Editing a nanobody against a phage tail assembly chaperone protein

The target was a phage tail assembly chaperone protein, or possibly one domain of it: MPIAYTWQFDSLDVFPTYQTVTDAVESMHWRLTADDGLGHQAQAYGEQKTGPIDVNDFIPYDDLTLADVQGWCETQMGPDLDAVKAVLVGQINEQISPTVVSLPPPW

The starting nanobody, numbered sequentially along its chain like the target, was: EVQLVESGGGLVQAGDSLRLSCTASGRTSGRIASAWFRQAPGKEREFVSVIITDDGSTDYADSVRGRFSISADSAKNTVYLQMNSLKPEDTAVYYCAVMQFEYDDDGPTLRMVDHWGQGTQVTVSS

Here is the predicted structure of the unmutated complex.
Amino acid sequence: MPIAYTWQFDSLDVFPTYQTVTDAVESMHWRLTADDGLGHQAQAYGEQKTGPIDVNDFIPYDDLTLADVQGWCETQMGPDLDAVKAVLVGQINEQISPTVVSLPPPW
Amino acid sequence: EVQLVESGGGLVQAGDSLRLSCTASGRTSGRIASAWFRQAPGKEREFVSVIITDDGSTDYADSVRGRFSISADSAKNTVYLQMNSLKPEDTAVYYCAVMQFEYDDDGPTLRMVDHWGQGTQVTVSS
């Protein structure tokens, strides 16, 4: 069953001045939601630094899109993203088949 | 702040077993998830395994599935990686990380903590 992942960024931390550019993103406050399309969701968040900033391949802040920042975040997280997704899938599976359930008394 | 210490590495022969430990100091409240990563010389760090400590849910990278087993001892704030049938390709520095669950109105949200210790070297000779 395919899990859909949706990225959000609560905020971006910037260097107001960095070499020749302004408002260069230094870190990304990411949020990731996993959704199975069947009523089960799980969410994670964290902070991810952008890594080395290349002023020769720079996108002005006002031109940034979700896709741009998502691409940076996924690249820099690398295997951390694999760990996060594995946990989110586990959380969805627990909602589907809980380890512990509460039942009313039989009387 | 959580501090993590990995231990248990060493030099072994192909086919041998090792058990790695990851001990956390600084208490996390509620549910946590713990992960192992490894980095071989000249390669990018890669995901190895993860456990959600309360319910015991686990996952593994395909390269280690069936050979490695992750477990936890919550009383000791320790997560273990049992590595069986070791191969030279398992040679790497192994790191652990912790992720914490935080509760809000929508239920638990996982917070990535991104703390690693110094790592522990595993060397598997043929």

Every structure below, and every gain, loss or tie in binding, was computed rather than measured.

There was reason to expect that E102G+R111P, in the binder's CDR3 loop, made binding far weaker than in the starting design, the first baseline. Both original residues lay against target Y45, and E102 also hydrogen-bonded to it. The variant could not be placed reliably and was set aside. Glycine loosens a backbone and proline constrains it, so either may have disturbed the loop.

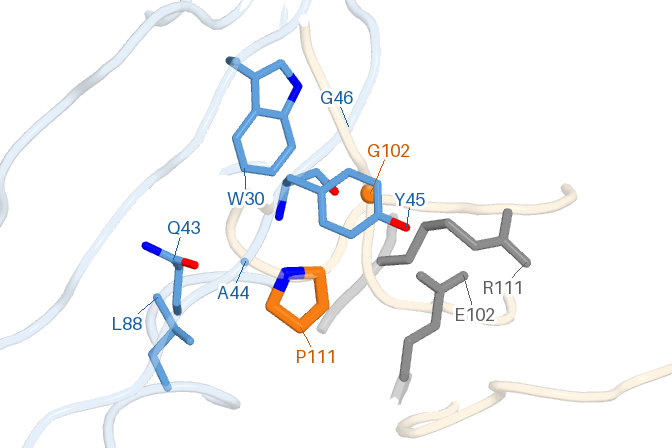
E102G+R111P is laid onto the baseline pose near target W30, Y45 and their neighbours, with old side chains gray, new ones orange and target residues blue. Throughout, dashed lines are the polar contacts of just the one model drawn; some don't hold up in repeat predictions, and the text doesn't count them.

Upon E102D, the complex was predicted to form about as readily. The shorter acid kept both the hydrogen bond and the contact with target Y45. Elsewhere, binder L110 reached target V84, while binder R31 lost its hydrogen bond to target Q91. The baseline stood.

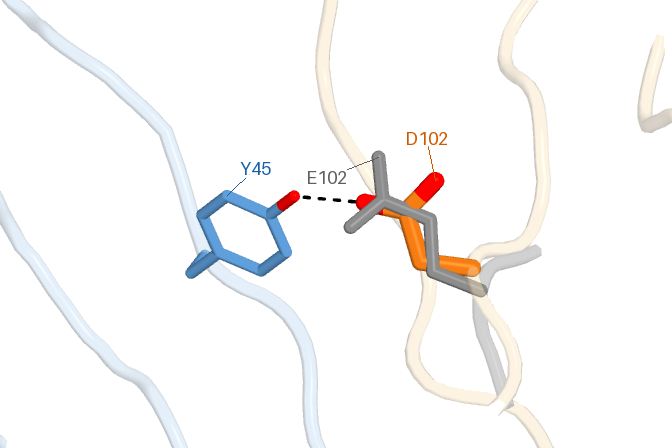
E102D is shown beside target Y45.

Given I52N+L110V, predicted binding dropped sharply, and neither edit was kept. I52 in CDR2 had touched target V87. L110 in CDR3 had touched target A44 and V87 while pairing its backbone with target Q43 and Y45. No dependable pose remained, perhaps because both edits removed nonpolar surface around V87.

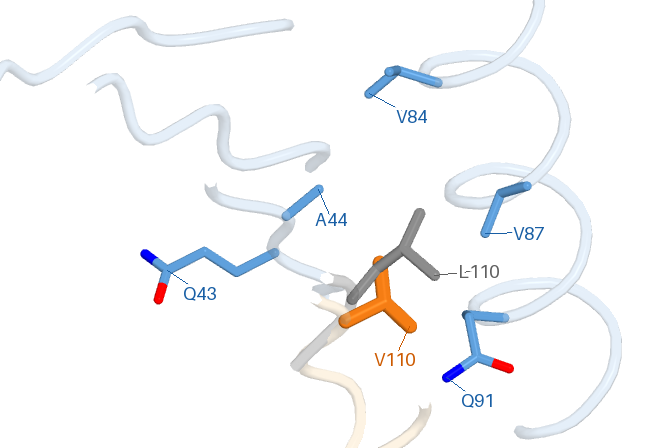
L110V is shown among target Q43, A44, V84, V87 and Q91.

There was reason to expect that R31T, in CDR1, made binding stronger. Threonine gave up arginine's hydrogen bond to target Q91 and found no lasting partner, but the binder shifted. Its I32 settled against A83, V84 and V87 of the target helix, while its A33 and F37 lost contacts. That new hydrophobic fit may have outweighed the losses. R31T entered the baseline.

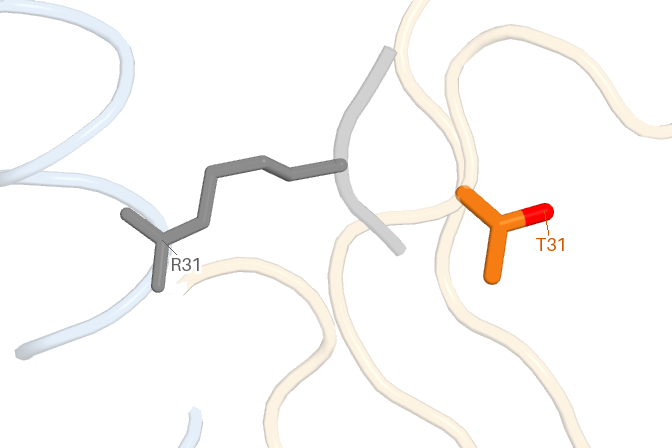
R31T is shown with the old binder laid onto the new pose and no target residue close enough to draw.

Upon I52N+D55N+G107T, the modelled complex formed far less readily, with no convincing pose, and the baseline stayed. Of these CDR2 and CDR3 residues, only I52 had steady contacts, with target P79 and A83. Losing them might have mattered, as might losing the flexible glycine.

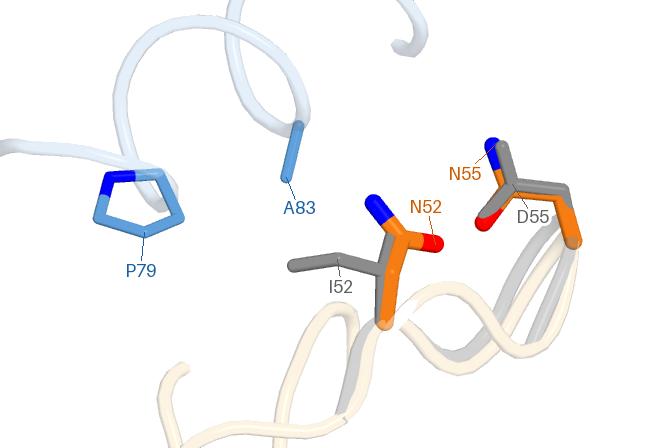
I52N+D55N is laid onto the baseline pose beside target P79 and A83.

Given F101L+P108I+T109K in CDR3, computed binding fell steeply, and the variant was dropped. F101 had rested on target V87 and T109 on target Q43 and Y45, whereas P108 had no regular partner. No trustworthy pose emerged, and the loss could not be traced to one edit.

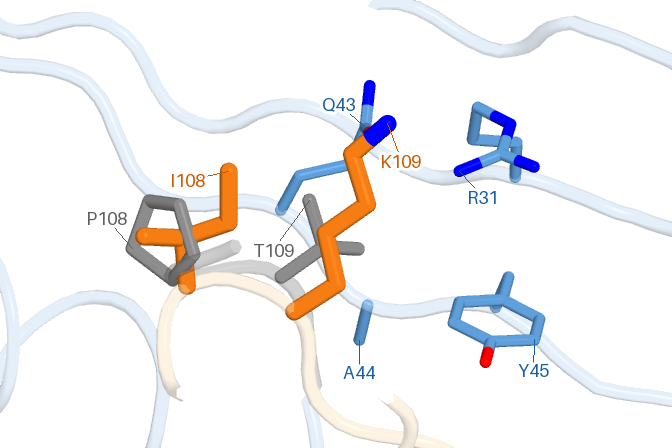
P108I+T109K is shown with target R31, Q43, A44 and Y45.

M112S, also in CDR3, was expected to make binding much weaker and was not kept. Methionine had nestled against target W30, A44 and V84 while its backbone hydrogen-bonded to that of target Y45. Small, polar serine could hardly cover this hydrophobic patch, which probably explained why no clear pose emerged.

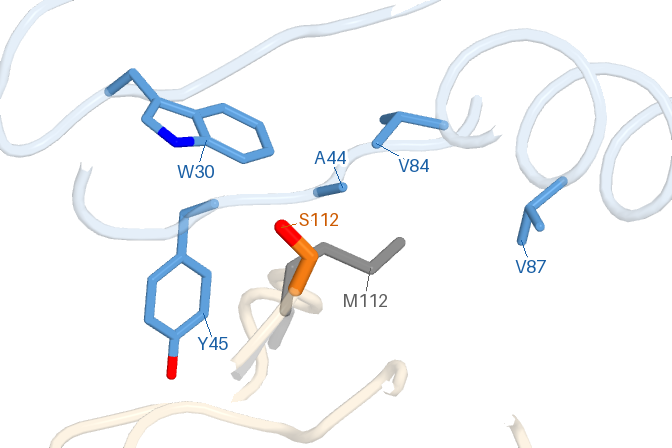
M112S is laid onto the baseline pose among target W30, A44, Y45, V84 and V87.

Upon I32Y+M99L, the complex was predicted to form more readily. In CDR1, Y32 kept target A83 and V87 but released V84. In CDR3, L99 only grazed target D80 and A83, where methionine had leaned on D80. Binder F101 gained target A83 and V84, binder M112 traded target A44 for M77, and binder V50 left target P79. The benefit may have come from this repacking along the helix. Both edits joined the baseline.

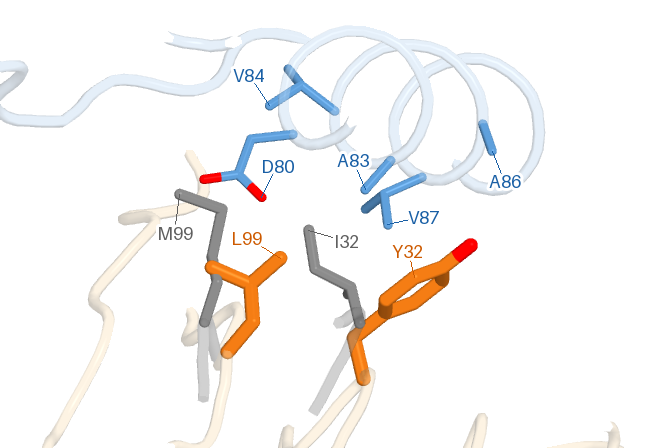
I32Y+M99L is shown with target D80, A83, V84, A86 and V87.

Given D104E+T109K+L110V, predicted binding dropped greatly, and the baseline held. All three CDR3 residues had engaged a target strand: D104 hydrogen-bonded to its Y45, T109 to its Q43, and the L110 backbone to both. The variant had no reliable pose, possibly because the resized side chains upset this pairing.

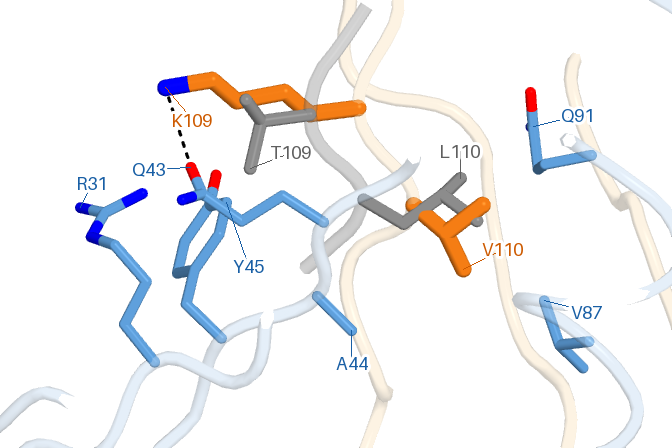
T109K+L110V is shown with target R31, Q43, A44, Y45, V87 and Q91.

There was reason to expect that Y32F+F101L+R111M made binding far weaker, so it was discarded. Binder Y32 and F101 had covered the target helix around A83 and V87, and binder R111 had lain against target Y45. The edits removed a hydroxyl, a ring and a charge together, and left no interpretable pose.

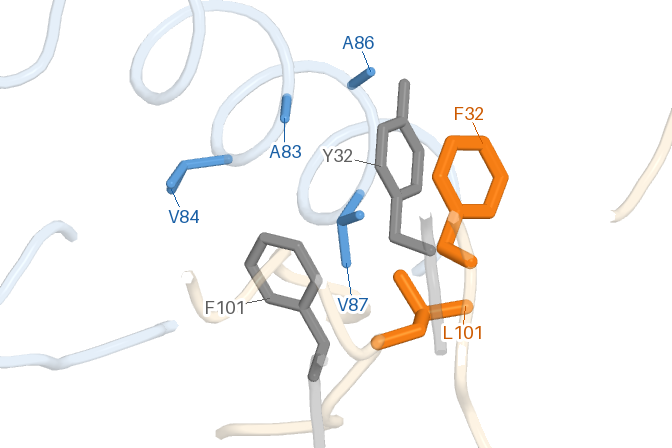
Y32F+F101L is laid onto the baseline pose beside target A83, V84, A86 and V87.

Upon Y32M+Y103F+T109Y, the modelled complex formed far less readily, and the baseline stood. The edits took a ring off the target helix and replaced two CDR3 residues that had hydrogen-bonded to target Q91 and Q43, respectively. Any of these changes could have left the pose unresolved.

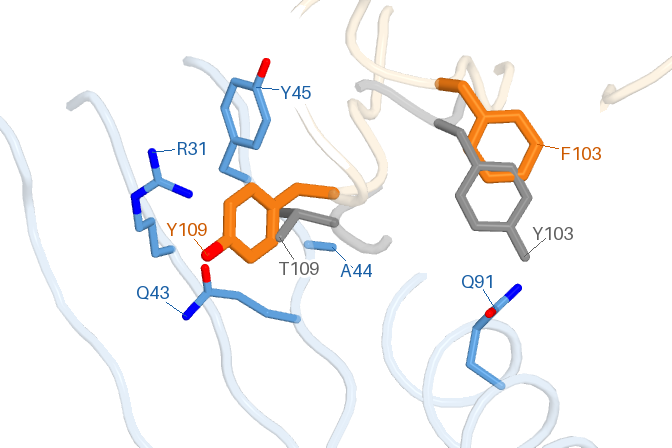
Y103F+T109Y is shown with target R31, Q43, A44, Y45 and Q91.

Given R111M alone, predicted binding dropped sharply, and the baseline remained. This edit could thus have sufficed for the loss with Y32F+F101L+R111M. Arginine had lain against target Y45, but methionine can also pack on an aromatic ring, so that contact did not explain why the pose became uncertain.

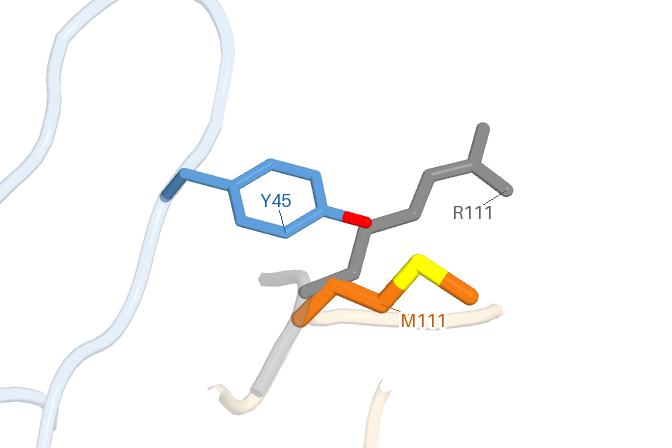
R111M is shown beside target Y45.

There was reason to expect that I52N+P108I+D114K made binding stronger. In CDR3, K114 formed a salt bridge with target D80, where aspartate had had no steady partner. Binder I52 had by now left the interface and P108 only brushed it, and neither replacement made lasting contact. The charge reversal was the likeliest contributor, though no variant isolated it. All three edits entered the baseline.

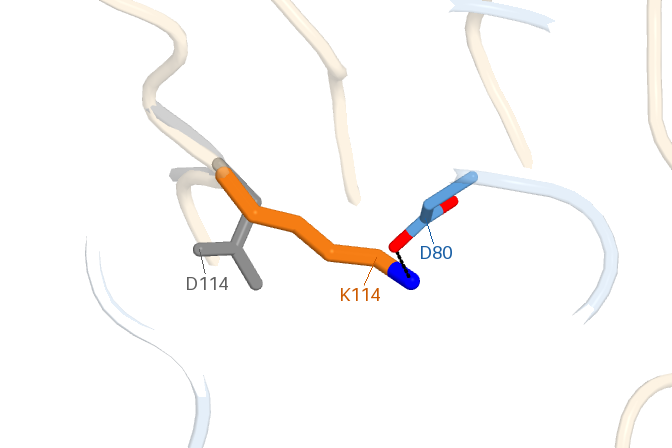
D114K is shown beside target D80.

Upon Y32M+F101V+R111E, the complex was predicted to form less readily, and the edits were dropped. Binder M32 kept only target V87, and V101 lost phenylalanine's hold on target A83, V84 and V87, while E111 still touched target Y45. Thinner coverage of the helix may have outweighed new contacts elsewhere, including binder M112 with target V84.

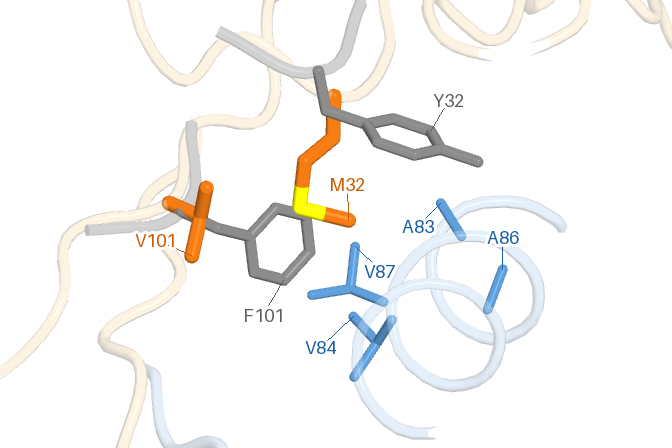
Y32M+F101V is shown with target A83, V84, A86 and V87.

Given Y103F+L110Y+R111K, computed binding stayed about level, leaving the baseline unchanged. Binder F103 touched target Q91 without tyrosine's hydrogen bond, but Y110 supplied one, perhaps compensating. Y110 also traded target A44 for V87 and preserved the backbone pairing, which binder I108 joined at target Q43. K111 stayed against target Y45.

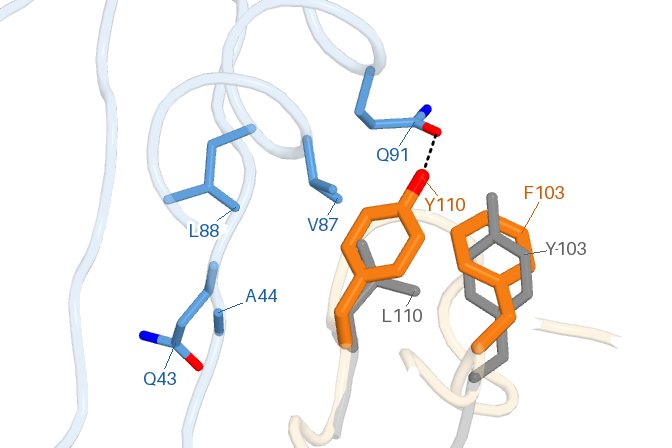
Y103F+L110Y is shown with target Q43, A44, V87, L88 and Q91.

T31N+L99F was expected to make binding far weaker and was not kept. Binder N31 skimmed target V87 and Q91, and F99 pressed on target A83 as well as D80. Binder Y32 lost A83, suggesting that the new ring crowded it. Binder F47 reached target P79, but binder D59 approached target D82, a possible source of repulsion.

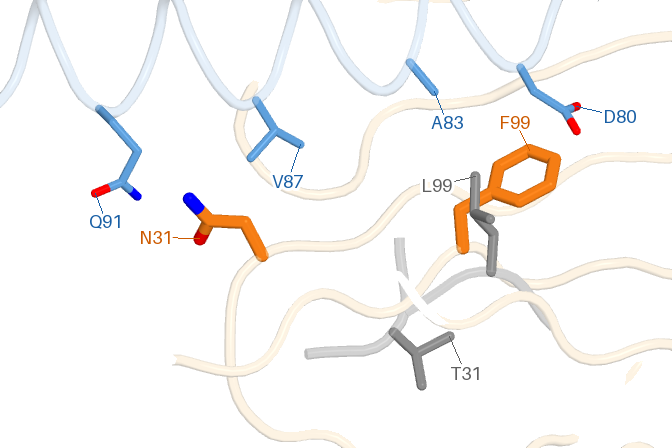
T31N+L99F is shown with target D80, A83, V87 and Q91.

The best design overall, predicted to bind far better than the start, carried R31T+I32Y+I52N+M99L+P108I+D114K: EVQLVESGGGLVQAGDSLRLSCTASGRTSGTYASAWFRQAPGKEREFVSVINTDDGSTDYADSVRGRFSISADSAKNTVYLQMNSLKPEDTAVYYCAVLQFEYDDDGITLRMVKHWGQGTQVTVSS

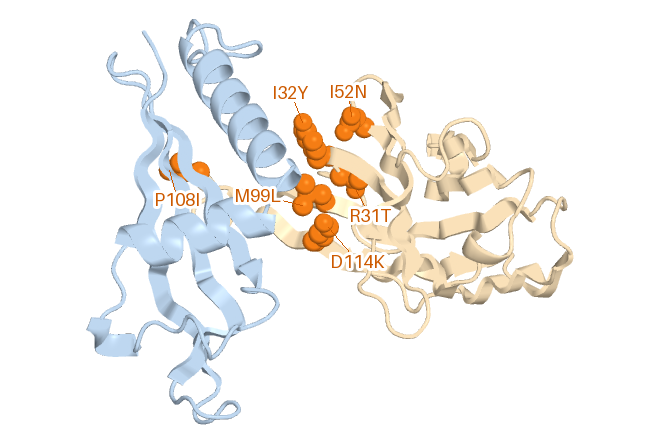
The whole final complex is shown with the target pale blue, the binder pale orange and side chains that differ from the start as orange spheres.

The predictions favored a binder that held a target strand and helix together. Along the strand, the backbones of binder L110 and M112 paired with the stretch from target Q43 to Y45, supported by binder D104, T109 and R111. Position 112 appeared to need a sizeable hydrophobic side chain against target W30, and position 110 accommodated leucine or tyrosine. On the helix, the favored arrangement placed aromatic binder Y32 and F101 over target A83, V84 and V87, binder Y103 at target Q91, and binder L99 and positively charged K114 beside target D80. Threonine was preferred to arginine at binder position 31.

The clearest edits to avoid were M112S and R111M, each predicted to be very costly alone. Shrinking binder F101 or L110, or enlarging T109 or L99, was also disfavored, though these changes were only tried alongside others.